The binder covered a mostly helical surface of a bacterial Activator of Hsp90 ATPase homologue 1/2-like C-terminal domain-containing protein, where aromatic and small nonpolar side chains lay among charged residues and flanking loops.

Target sequence: MATIHHQASIDAPLKKVYRAISTPEGISEWWDKQTAVETDRGLVLEHNPGPEHGVVQLLVVDSVPDKRVEWECISTHPKSSPASVWTGTHFIFELTEERANSTTVDFRQTGYDERSEFYSFNRDAWREVLRNLKKTVEAQTL

Starting 73-residue minibinder: QSFKELFSSPEGKAFKSYLYGLIGRPAVNRIIERAEEIEEEEEDEDEEETIKFLEKIKAFYPKWLKKKAKEKQ

All structures and effects described here were computed; none was measured. Each trial mutated the incumbent, the best design up to that point.

## Trial 1: L22F+F60E

Binder L22, in helix 2, lay against target P82, F121 and N122, and binder F60, in helix 4, against F121. For binding the target, L22F+F60E was predicted to be beneficial, and it became the incumbent. F22 additionally reached target F118, while binder E60 and L19 both touched target F121. Fuller coverage of this aromatic patch may have helped, although neither mutation was tested alone.

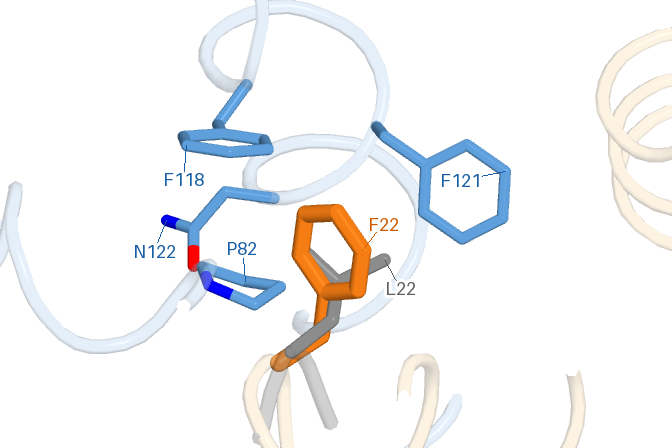
L22F beside target P82, F118, F121 and N122, with the old side chain gray, the new one orange and target residues blue. These views use one predicted model apiece and draw its polar contacts as dashes; a bond that most other predictions lack is treated as absent in the text.

## Trial 2: T50R

Binder T50, in helix 4, hydrogen-bonded to target E128 and R131. The computed result of taking on T50R was a loss of binding, so threonine stayed. Arginine formed a salt bridge with E128 but approached target R131 and K135, whose repulsion probably outweighed that gain.

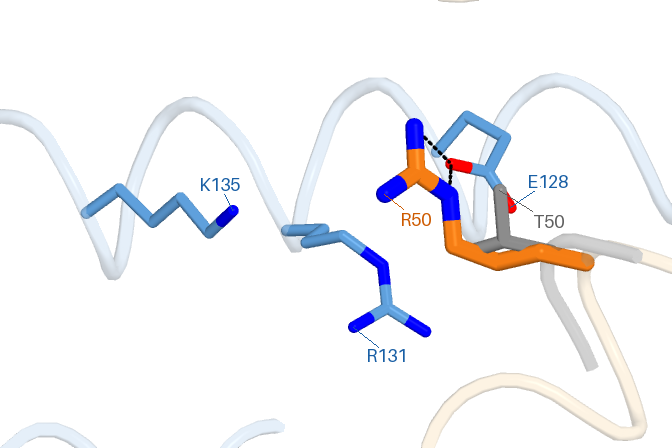
T50R with target E128, R131 and K135.

## Trial 3: I23M

Binder I23, in the loop after helix 2, touched target A125 and V129 and made a backbone hydrogen bond to target W31. With I23M, the binder was expected to bind better, and the mutation was kept. Methionine had the same partners, so the contacts offered little explanation; its flexible chain may have fitted this nonpolar site more comfortably.

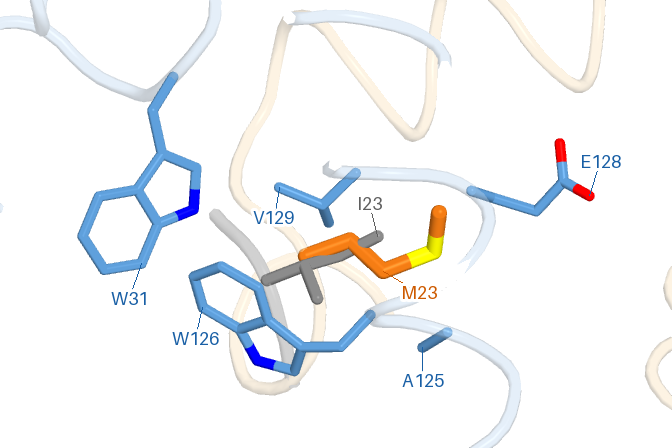
I23M among target W31, A125, W126 and V129.

## Trial 4: G24T+I57K+E71L

Binder loop residue G24 grazed target W31 and D32. In binder helix 4, I57 rested on target F121, and E71 had no lasting contact. In terms of predicted binding, G24T+I57K+E71L was highly detrimental and was discarded. The binder could no longer be placed reliably. Crowding at the loop or a charge beside F121 were plausible causes.

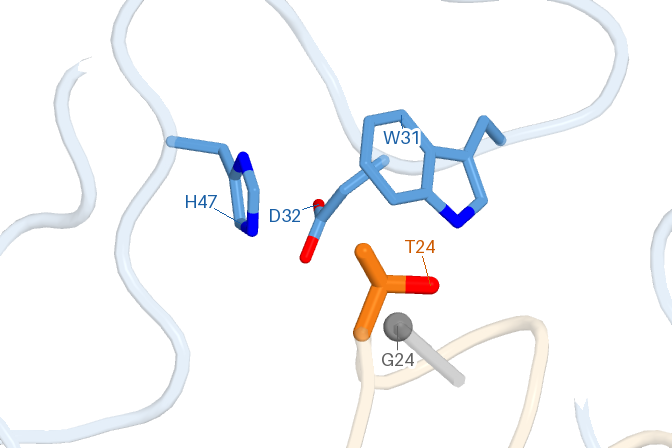
G24T near target W31, D32 and H47.

## Trial 5: M23D

Binder M23 sat against target A125 and V129, its backbone bonded to target W31. Adopting M23D led to a modelled loss of binding, and methionine remained. Aspartate preserved those contacts, but removing water from a carboxylate beside nonpolar side chains was probably costly.

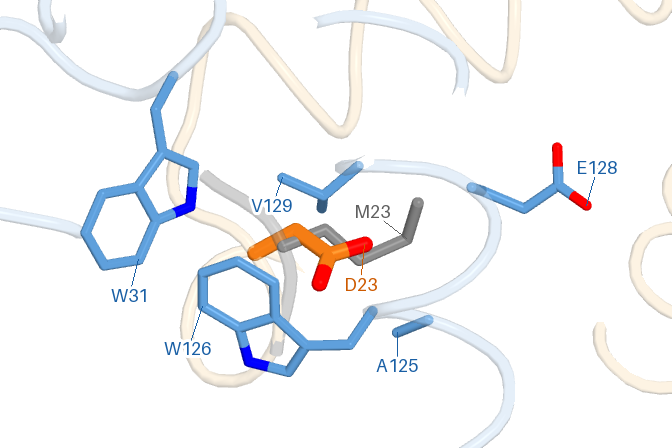
M23D among target W31, A125, E128 and V129.

## Trial 6: R25E+E41N+D46E

Binder R25, in helix 3, formed a salt bridge with target D32 and hydrogen bonds to the target backbone at N48 and P49. In the next binder loop, E41 had no stable partner and D46 skimmed target R131. With R25E+E41N+D46E, the binder was predicted to bind better, and all three were carried forward. The longer E46 formed a salt bridge with R131, perhaps offsetting the lost bonds and the like charges of E25 and D32. N41 stayed off the interface, and individual contributions were unresolved.

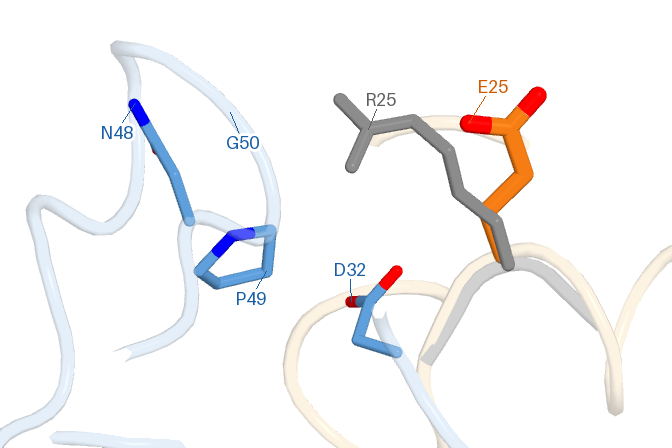
R25E beside target D32, N48, P49 and G50.

## Trial 7: A27L

Binder A27, in helix 3, scarcely reached target V129 and N132. For target binding, A27L was computed to be beneficial, and it joined the incumbent. Leucine settled against both residues, probably filling space that alanine had left empty.

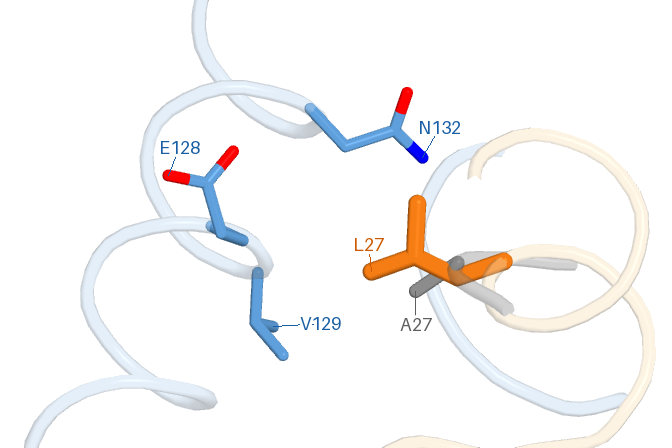
A27L with target E128, V129 and N132.

## Trial 8: G24F+E25T+E49I

Binder G24 lightly touched target W31 and D32, binder E25 brushed D32, and binder E49, in helix 4, leaned on target R127. The predicted result of G24F+E25T+E49I was a large loss of binding, leaving the incumbent unchanged. F24 pressed against target W30, W31 and D32, while T25 and I49 kept the old contacts. Binder M23 lost its backbone bond to W31, suggesting that bulk in place of glycine distorted the loop.

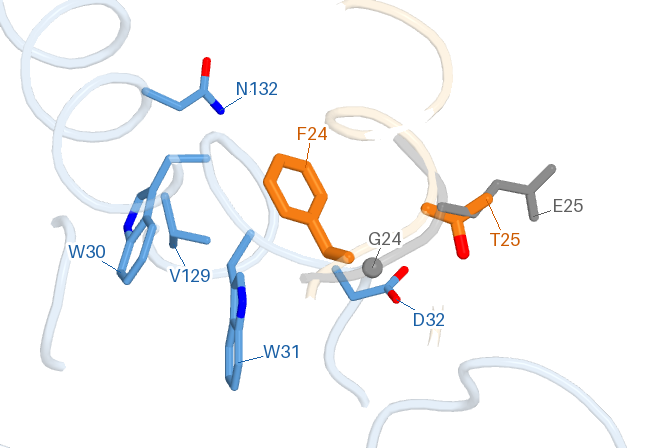
G24F+E25T near target W30, W31 and D32.

## Trial 9: G21E+R30G+E60Q

The backbone of binder G21, in helix 2, hydrogen-bonded to target H53. Binder R30, in helix 3, bonded to target N132, and binder E60 touched target F121. With G21E+R30G+E60Q, the binder was expected to bind far worse, and the set was dropped. The binder shifted, E21 lay near the like-charged target E52, G30 hardly reached N132, and Q60 disengaged. Binder Y18 also left target P82 and F118. Any of the three mutations could have contributed.

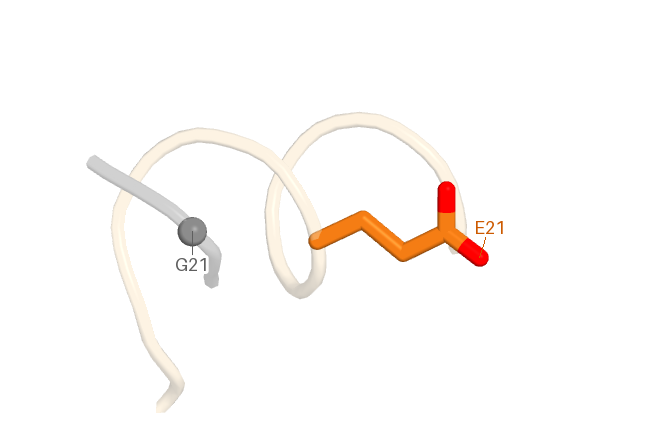
G21E, with the old binder laid onto the new pose and no target residue close enough to draw.

## Trial 10: M23Q+K67R

Binder M23 contacted target W31, A125 and V129, while binder K67, in helix 4, formed a salt bridge with target E117. As far as modelled binding went, M23Q+K67R was strongly detrimental and was not retained. Q23 added hydrogen bonds to target W31 and N122, whereas R67 lost the bridge. As with M23D, burying a polar group may have been costly, though the effect of K67R was not separated.

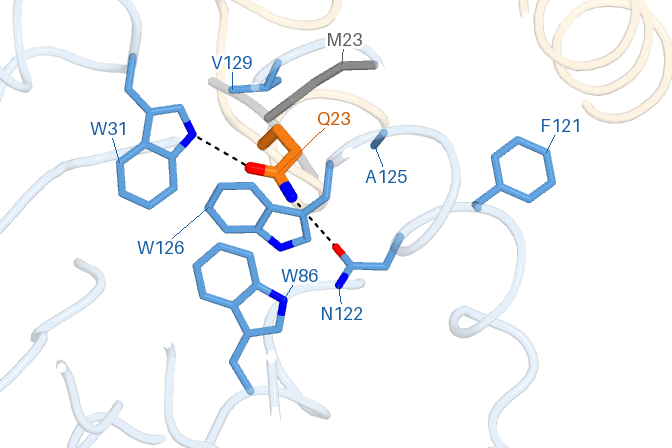
M23Q among target W31, N122, A125, W126 and V129.

## Trial 11: G21V+E47L+F53L

Binder G21 bonded to target H53, and binder loop residue E47 formed salt bridges with target R127 and R131. Binder F53, in helix 4, covered target F121, D124, A125 and E128. Taking on G21V+E47L+F53L brought a large predicted loss of binding, and the incumbent stood. In a shifted pose, V21 lodged among target P49, H53, P82, A83 and W86, L47 lost contact, and L53 made only glancing ones. Crowding, lost charge pairing and removal of the ring were all possible causes.

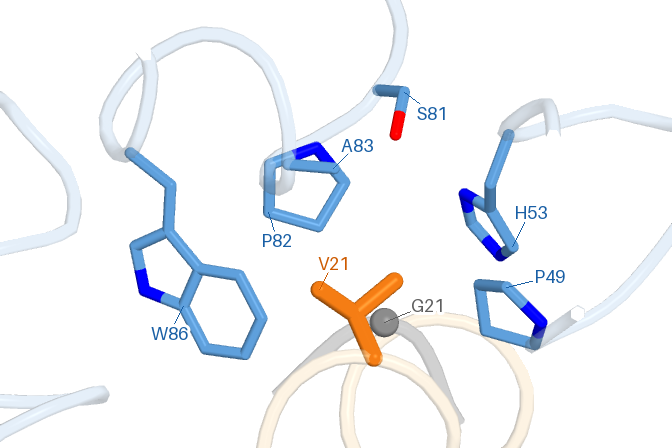
G21V among target P49, H53, P82, A83 and W86.

## Trial 12: E25D+R30K+E46R

Binder E25 grazed target D32, binder R30 hydrogen-bonded to target N132, and binder E46 paired with target R131. With E25D+R30K+E46R, the binder was computed to bind much worse, so none was kept. K30 preserved its bond, but D25 sat near the acidic D32, R46 lost the salt bridge, and binder T50 left target E128. Reversing a charge that faced R131 was a likely contributor.

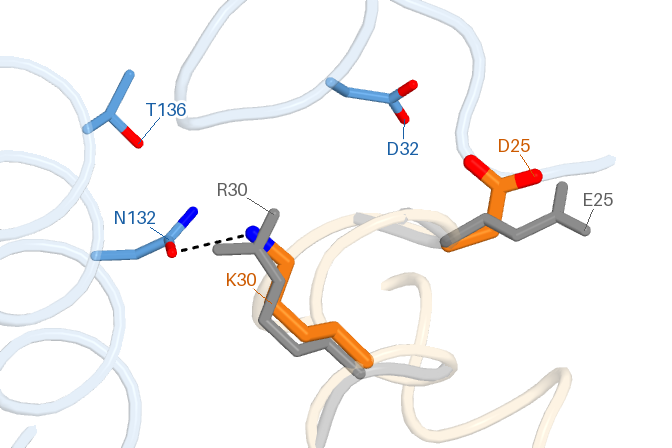
E25D+R30K with target D32, N132 and T136.

## Trial 13: E60D

Binder E60 rested against target F121. For binding the target, E60D was predicted to be roughly neutral, and glutamate stayed. The shorter aspartate only brushed the ring, suggesting that this contact contributed little.

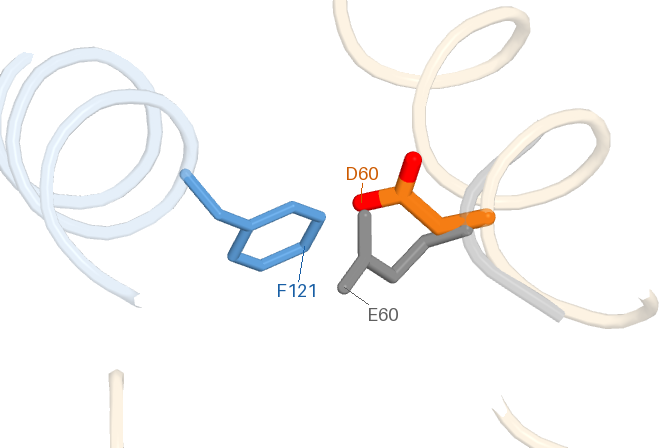
E60D beside target F121.

## Trial 14: Y18F

Binder Y18, in helix 2, lay against target P82 and F118. The modelled result of Y18F was a large loss of binding, and tyrosine was retained. Phenylalanine kept both partners and added target F121, but the backbone bonds from binder G21 to target H53 and binder M23 to target W31 disappeared. The hydroxyl may have helped position this segment, although no hydrogen bond from it to the target was identified.

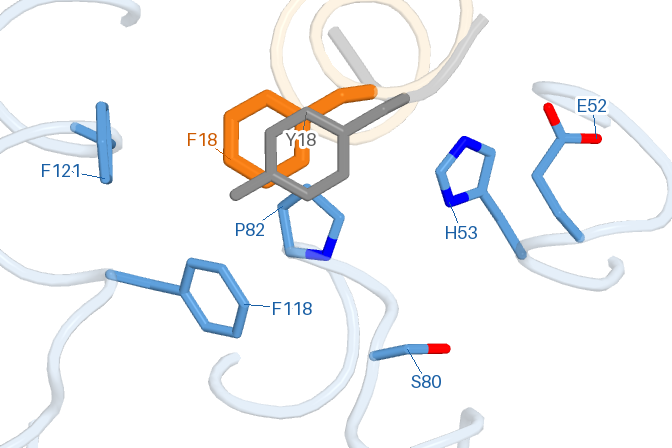
Y18F with target H53, P82, F118 and F121.

## Trial 15: K67E

Binder K67 formed a salt bridge with target E117. With K67E, the binder was expected to bind about equally well, and the incumbent was unchanged. Like charges now faced each other at little apparent cost, perhaps because water screened this peripheral pair.

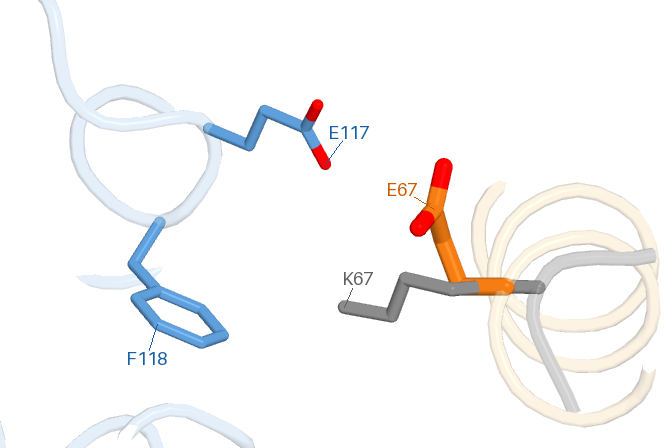
K67E near target E117 and F118.

## Trial 16: S17T

Binder S17, in helix 2, made a backbone hydrogen bond to target H53. In terms of computed binding, S17T was essentially neutral and was not adopted. Threonine kept that bond and added one to target E52, which may merely have replaced a bond to water.

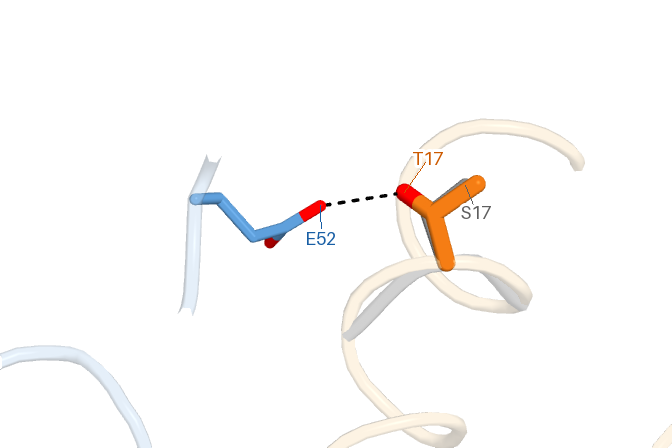
S17T beside target E52.

## Trial 17: K56R

Binder K56, in helix 4, hydrogen-bonded to target S120, lay on target F121 and formed a salt bridge with target D124. Taking on K56R produced no appreciable change in predicted binding, so lysine remained. Arginine reproduced these interactions, suggesting that either long, positive side chain suited the site.

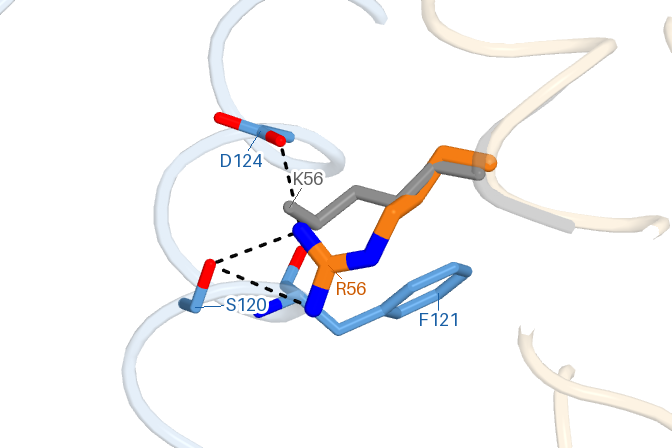
K56R with target S120, F121 and D124.

## Trial 18: S17P

Binder S17 engaged target H53 through its backbone. With S17P, the binder was predicted to bind far worse, and serine stayed. That bond survived, but others were disturbed, including the one from binder M23 to target W31. Proline, with its rigid ring and missing amide hydrogen, probably strained helix 2.

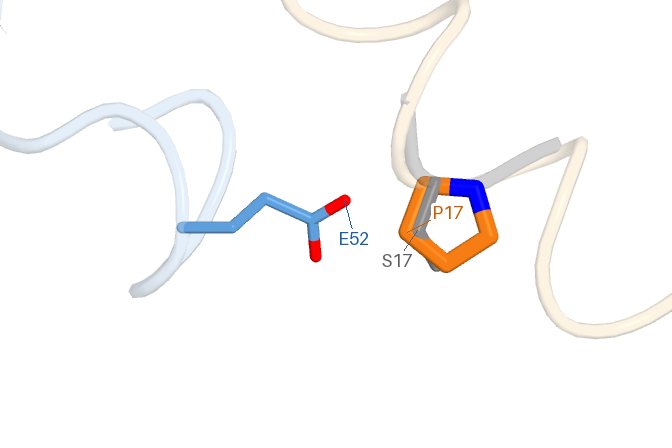
S17P beside target E52.

## Trial 19: Y18K+E25D

Binder Y18 covered target P82 and F118, and binder E25 just reached target D32. As far as expected binding went, Y18K+E25D was severely detrimental and was discarded. No dependable bound arrangement emerged. Losing tyrosine was a plausible cause, given Y18F, but E25D was never tested alone.

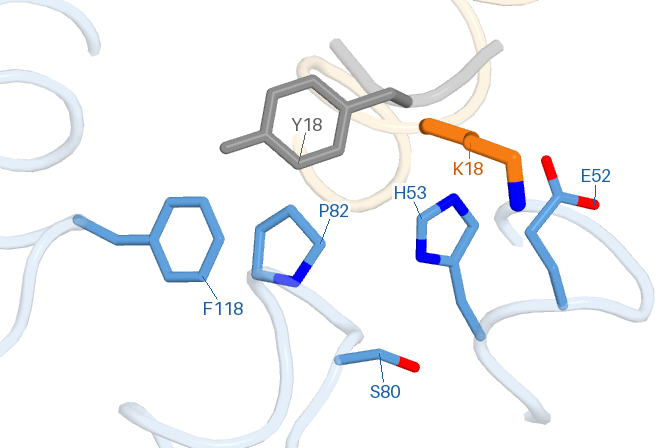
Y18K with target E52, H53, S80, P82 and F118.

## Final design

The best design came from trial 7 and carried L22F+I23M+R25E+A27L+E41N+D46E+F60E. It was predicted to bind far better than the starting design, with a confidently modelled interface.

Final sequence: QSFKELFSSPEGKAFKSYLYGFMGEPLVNRIIERAEEIEENEEDEEEEETIKFLEKIKAEYPKWLKKKAKEKQ

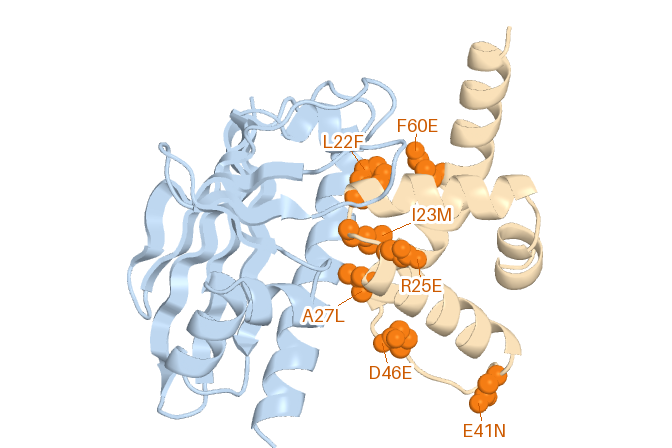
The whole final complex, with the target pale blue, the binder pale orange and side chains that differ from the start as orange spheres.

## What the predictions favored

The predictions favored a nonpolar center: binder Y18 and F22 over target P82 and F118, binder F22, F53 and I57 around target F121, and binder M23 and L27 against target V129. Single mutations supported tyrosine over phenylalanine at binder position 18, methionine over isoleucine or aspartate at 23, and leucine over alanine at 27.

Around this center, the favored design placed acidic binder residues E46 and E47 toward the basic patch of target R127 and R131, and the small, polar T50 against target E128. Binder position 56 accepted lysine or arginine opposite target D124, while S17T, E60D and K67E made little predicted difference.

The predictions argued against proline at binder position 17, polar side chains at 23 and added positive charge near target R131. They also favored keeping glycine at binder positions 21 and 24, close to the target's loops, although that evidence came only from combined mutations.